The target is a YCII-related domain-containing protein from Actinomycetes, and the sequence used here may be a single domain of it. Its binding site spans a helix, short stretches of strand and the neighbouring loops, with nonpolar side chains lying among charged ones. The binder is a helical minibinder of 66 residues.

Target sequence: MKYMLLIRPDVDFDGPVPPDMLAATEAWVREMTERGVRLHGDAIRPADEGTGVSRRQGKVITTDGPYAEAKEQMGGYDMIECRDLDEAIEIASKHPVAQIGMVEIRPVWDLTQ

Starting binder sequence: MSEEEEIDEVVDRILRLASDSPEYVEQARRARAHFFEALERGDPQLIGLALAAAYFLEAQVRRKRR

Computed backbone of the complex, before any changes:
């Protein structure tokens, strides 16, 4: 079962990010890759560098900045493949950003034939 | 712009915005140190994580000053 983890650190978190967060994130990436459940992932650039693209009545419209409220912006993503949602929750609960925000789990359609 | 120039620019912005906050100043310096450790190890994913952490710290500082 595939899930996308949406890594959402909370800018309203009271205080600066603890100094060991990067090392903990590196350790999580290494552990989940070695475990075979993490397929790939990347950090995502700041939301204010984002561009929205839509099309209305055949006209392409672009917008600058985040589509969603900045508090709920993504800082990164990880694609995982595991047994079920219970395992996905266990994997996500170990991610260091869960301590200073939220790791959102989104099941991915498996439409392969 | 190189990732080295980019981390220096982000940290400089943090230091300008939060020079009166020793905790943020220390965290900005640590973020830079972590970036250069990642660069020396040649780990692209760790470099990206270090940059992302620096940008998040800047966002916290800007949110605090509103």

All structures and outcomes here come from computational prediction, and none has been confirmed by experiment.

At the start, the binder's second helix runs past target Pro16, Pro19 and Leu22, while its third reaches from Thr25 and Glu26 to the loop around Val11. Each variant is compared with the parent, the best design up to that point, and mutations are always in the binder.

With L49T+A52W, the modelled interface deteriorates. Both positions are in the binder's third helix, where Leu49 rests against target Thr25 and Ala52 only grazes target Ala43. The variant cannot be placed reliably on the target, so its contacts are unknown. A shorter, more polar side chain at 49 or a bulky ring at 52 could be responsible, and the starting design remains the parent.

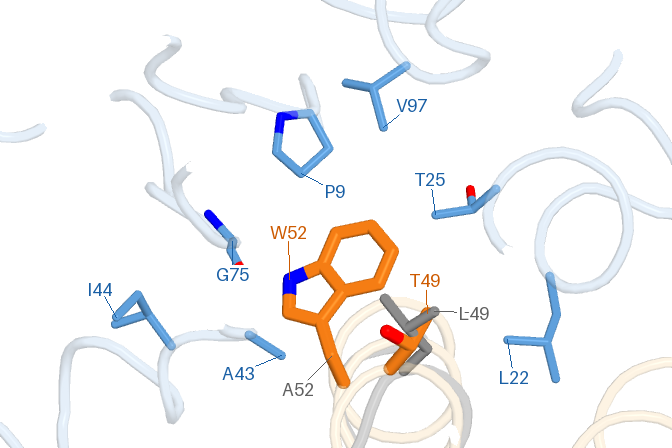
L49T+A52W near target Pro9, Leu22, Thr25 and Ala43, with old side chains in gray, new ones in orange and target residues in blue. These views use one predicted model apiece and draw its polar contacts as dashes; the discussion ignores those that don't recur across predictions.

E23R leaves the modelled interface about the same. Glu23, in the binder's second helix, lies against target Pro16, whereas arginine only brushes Gly15 and Val17. Binder Gln27 also loses its contact with Pro16 and its hydrogen bond to the Val17 backbone, and binder Phe56 loses touch with Val17. These contacts seem to be dispensable, but the mutation offers no gain and is not kept.

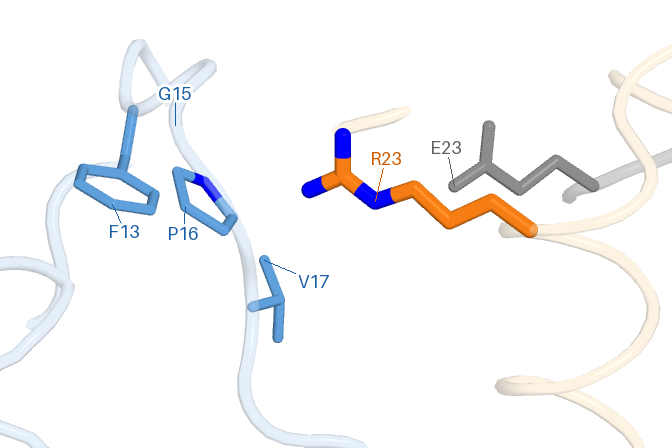
E23R beside target Phe13, Gly15, Pro16 and Val17.

Q60E is predicted to bind much more weakly. In the parent, Gln60 of the third helix sits against target Val11; with glutamate, no dependable binding geometry emerges. The side chain hardly changes size, so charge is the likely cause, as the loop around Val11 already carries the acidic Asp10 and Asp12. The parent stays.

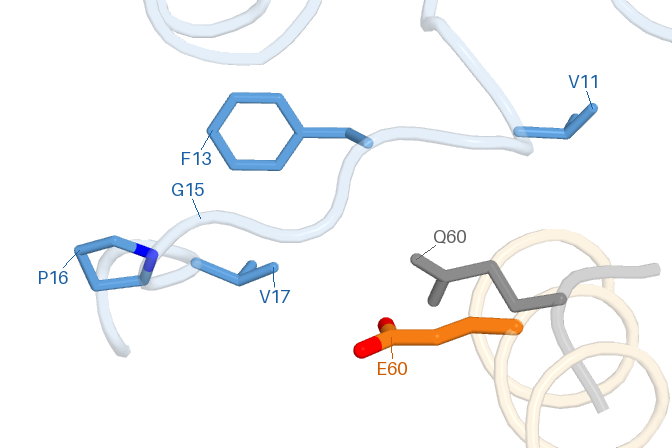
Q60E next to target Val11, Phe13 and Val17.

The modelled interface deteriorates with E6A. Glu6, in the binder's first helix, forms a salt bridge with target Arg45, although it also lies near the like-charged target Glu49. Alanine can make neither interaction, and the variant's position on the target becomes uncertain. The salt bridge appears to be worth more than the repulsion costs, and Glu6 is retained.

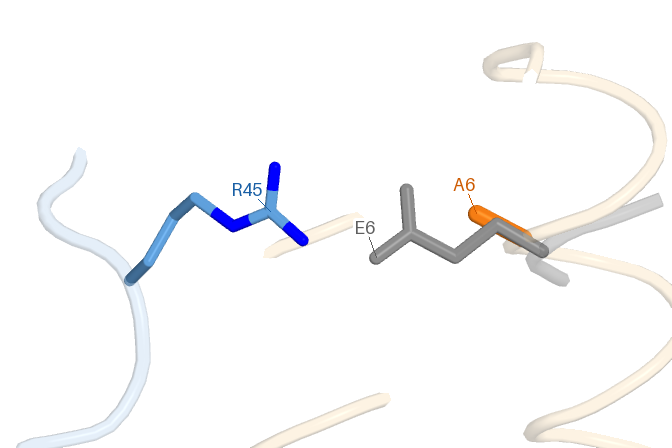
E6A opposite target Arg45.

F56I is predicted to bind more weakly. From the third helix, the Phe56 ring contacts target Pro9, Asp10, Val11, Val17 and Ile100. Isoleucine is also hydrophobic, but it is smaller and branches near the backbone, so it probably cannot span this patch. No trustworthy arrangement of the complex is found, and the mutation is dropped.

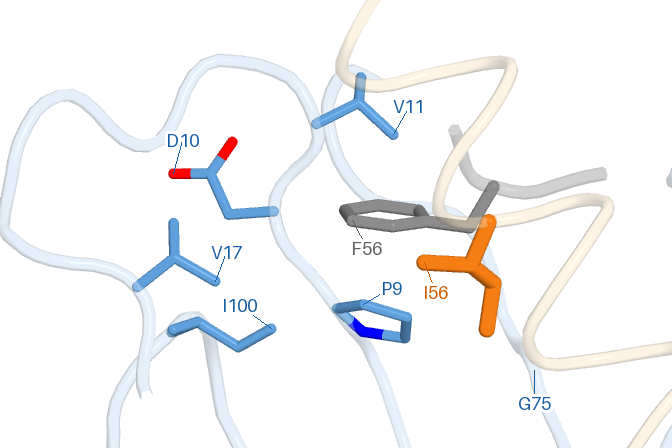
F56I among target Pro9, Asp10, Val11, Val17 and Ile100.

With H34F, the modelled interface improves. His34, in the second helix, contacts target Leu22; phenylalanine keeps that contact and extends to Glu26. Binder Leu49 now meets Leu22 too, while binder Glu23 and Gln27 come away from Pro16. A larger, less polar ring plausibly suits the leucine and the aliphatic part of the glutamate on this target helix. The variant becomes the parent.

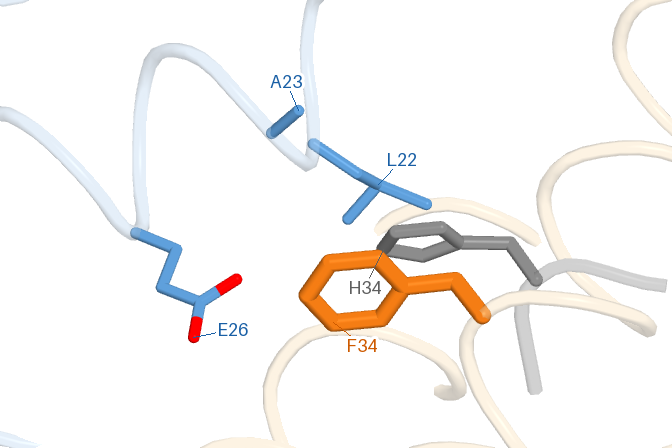
H34F facing target Leu22, Ala23 and Glu26.

A52W, now on its own, is predicted to bind more weakly. Where alanine just reaches target Ala43, tryptophan presses against Pro9, Ala43 and Gly75 and hydrogen bonds to the Gly75 backbone. The added contacts do not explain the loss. One possibility is that the ring is too large for this space and disturbs the fit of the third helix. Ala52 stays.

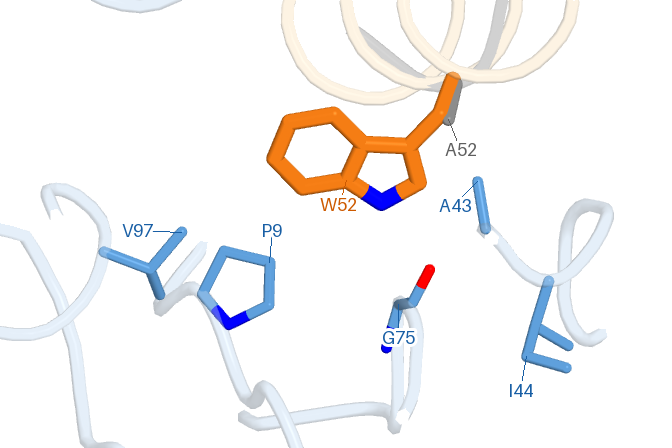
A52W near target Pro9, Ala43, Ile44 and Gly75.

Q60N makes no appreciable difference to the modelled interface. Asparagine trades the glutamine's packing against target Val11 for hydrogen bonds to the backbone of Val11 and Phe13, and binder Ala59 and Arg63 gain contact with Val11. Either neutral amide seems acceptable here, which supports charge as the problem with Q60E. The parent keeps Gln60.

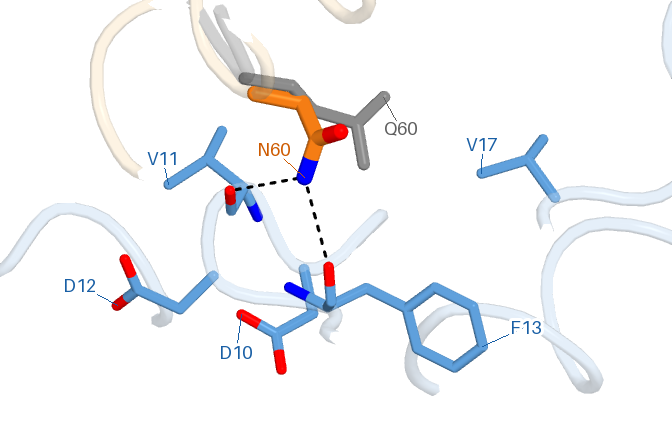
Q60N along the target loop containing Asp10, Val11, Asp12 and Phe13.

A53F is predicted to bind more tightly. Ala53, in the third helix, touches only target Leu22, whereas phenylalanine reaches Val17, Met21 and Leu22. Binder Ala59 also settles against target Val11. The ring probably fills a hydrophobic hollow between the target's loop and helix that a methyl group leaves mostly empty. This variant, carrying H34F+A53F, is the new parent.

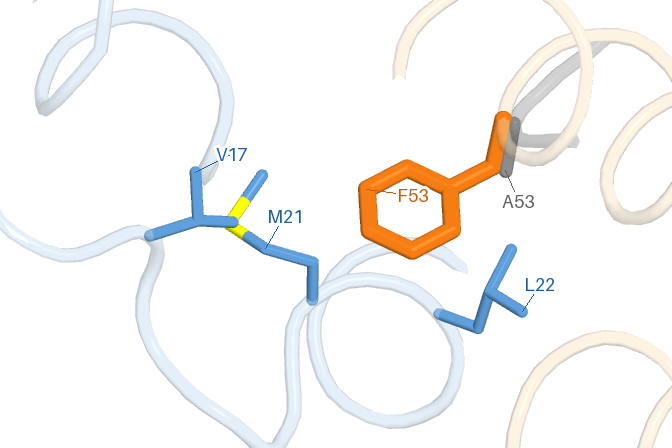
A53F beside target Val17, Met21 and Leu22.

The modelled interface is essentially unchanged by F56Y. Tyrosine preserves the ring's contacts with target Pro9, Asp10, Val11 and Ile100, and its hydroxyl adds a hydrogen bond to the Asp10 backbone. That bond may only repay the cost of taking the hydroxyl out of water. Taken with F56I, this suggests that the aromatic ring is what matters. Phe56 is kept.

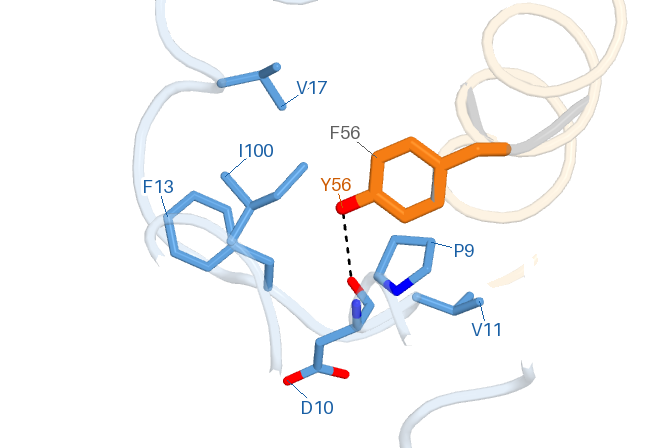
F56Y among target Pro9, Asp10, Val11 and Ile100.

With E6Q+A59I, the modelled interface deteriorates. Gln6 hydrogen bonds to target Arg45 in place of the salt bridge, and Ile59, in the third helix, contacts target Val11 just as alanine does. Losing the charge at 6 would be consistent with E6A, but the extra bulk at 59 may also contribute, and the effects cannot be separated. Neither mutation is carried forward.

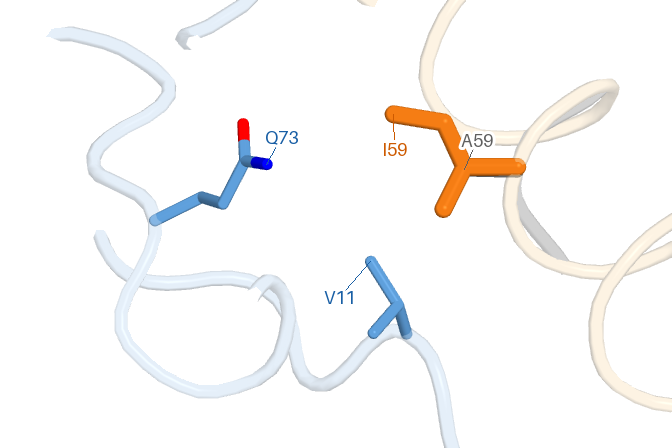
A59I near target Val11 and Gln73.

L46K+A52F is predicted to bind far more weakly. Lys46, early in the third helix, keeps the leucine's contact with target Glu26 and forms a salt bridge to it, but binder Arg41 loses its own bridge to that residue. Phe52 lies against target Pro9, Ala43 and Gly75, much as tryptophan does. The lysine may merely displace an existing charge partner, and the ring may crowd the interface, though neither can be blamed alone. The parent is unchanged.

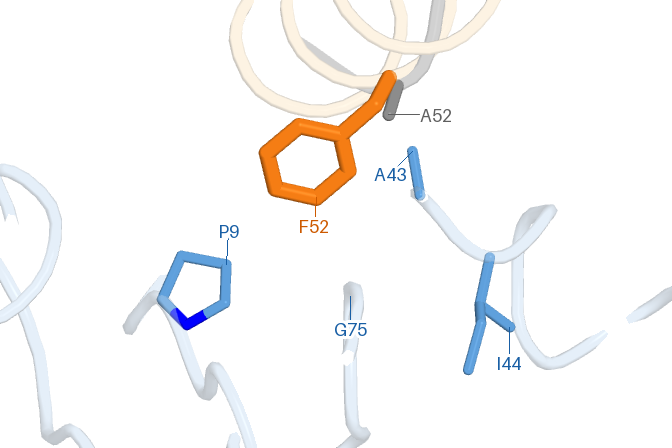
A52F near target Pro9, Ala43, Ile44 and Gly75.

Q27E is predicted to bind about as well as the parent. Gln27, in the second helix, contacts target Val17 and hydrogen bonds to the backbone of Val17 and Pro18. Glutamate lacks the amide donor and only skims Pro18, Pro19 and Asp20. As with E23R, the bonds to this loop appear to count for little, perhaps because water can replace them. The mutation is not adopted.

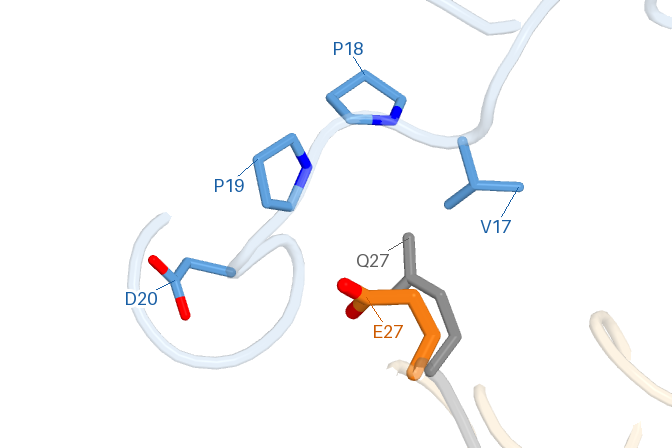
Q27E alongside target Val17, Pro18, Pro19 and Asp20.

With Y55I, the modelled interface holds steady. Tyrosine and isoleucine at this third-helix position both rest on target Pro46. A modest nonpolar surface seems sufficient here, in contrast to neighbouring position 56. Tyr55 remains in the parent.

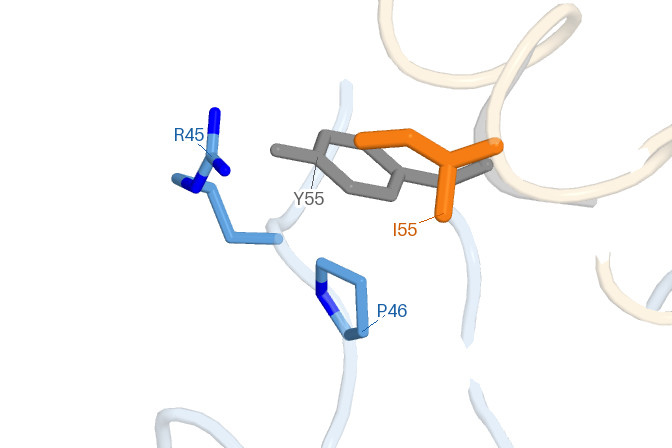
Y55I next to target Arg45 and Pro46.

Q45E+L46M improves the modelled interface. At the start of the third helix, Gln45 hydrogen bonds to target Asp42 and the Gly41 backbone; glutamate instead forms a salt bridge with target Arg38. Met46 lies against target Glu26, as leucine does. Some like charges also end up close together, binder Glu45 near target Asp42 and binder Asp43 near target Glu26. The new salt bridge is a plausible source of the gain, but the flexible methionine may fit better too, and neither is tested alone. Both mutations pass into the parent.

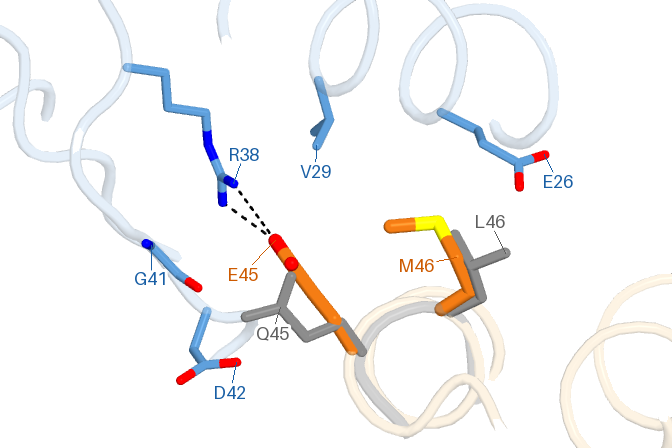
Q45E+L46M facing target Glu26, Val29, Arg38, Gly41 and Asp42.

With F34L, the modelled interface deteriorates sharply. Leucine still contacts target Leu22 but no longer reaches Glu26, and binder Glu45 is no longer close to target Asp42. Histidine also misses Glu26, so both comparisons suggest that position 34 needs the reach and flat nonpolar face of phenylalanine. Phe34 stays.

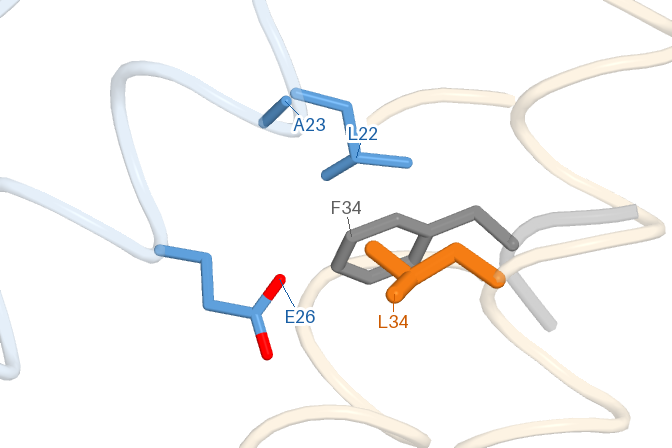
F34L opposite target Leu22, Ala23 and Glu26.

E23K+A31G has no clear effect on predicted binding. Both positions are in the second helix and marginal to the interface: Glu23 grazes target Pro16, lysine finds no consistent partner, and alanine and glycine at 31 both just brush target Leu22. Binder Gln27 loses its hydrogen bond to the Val17 backbone and binder Phe53 its contact with Val17, at no evident net cost. The parent is retained.

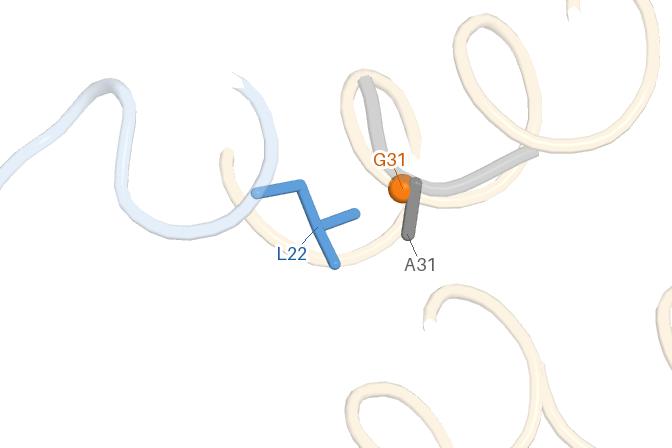
A31G near target Leu22.

The best design overall is the starting binder with H34F+Q45E+L46M+A53F. It is predicted to bind much more tightly than the start, and its interface is modelled with confidence.

Final binder sequence: MSEEEEIDEVVDRILRLASDSPEYVEQARRARAFFFEALERGDPEMIGLALAFAYFLEAQVRRKRR

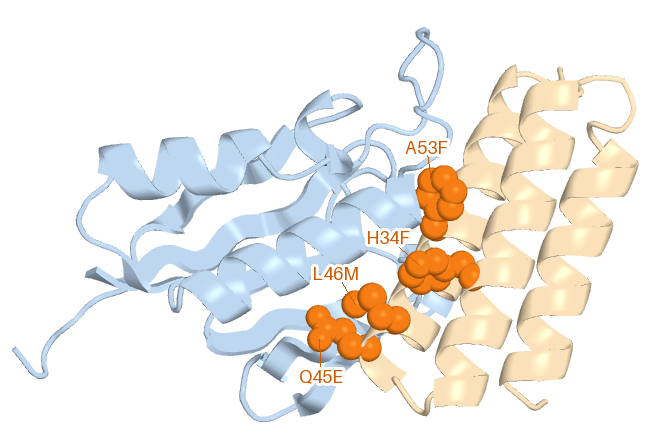
The whole final complex, with the target in pale blue, the binder in pale orange and the side chains that differ from the start as orange spheres.

For this target, the predictions favor a core of aromatic side chains on the binder's second and third helices. Phenylalanine at 34 covers target Leu22 and Glu26, phenylalanine at 53 lies against target Val17, Met21 and Leu22, and phenylalanine or tyrosine at 56 spans target Pro9, Asp10, Val11 and Ile100. Binder Leu49 adjoins this core at target Leu22 and Thr25, although it is never mutated alone. Around the core, the predictions favor glutamate at 6 facing target Arg45, the combination of Glu45 and Met46 facing target Arg38 and Glu26, and a neutral amide at 60 beside target Val11. Binder Arg41 and Arg63 pair with target Glu26 and Asp12 in the final model, but their value is untested. Binder positions 23, 27, 31 and 55 tolerate the substitutions tried. The changes to avoid, on these predictions, are a smaller aliphatic side chain at 34 or 56, a negative charge at 60, loss of the charge at 6, and a large ring at 52, where every variant that departs from alanine is predicted to bind more weakly.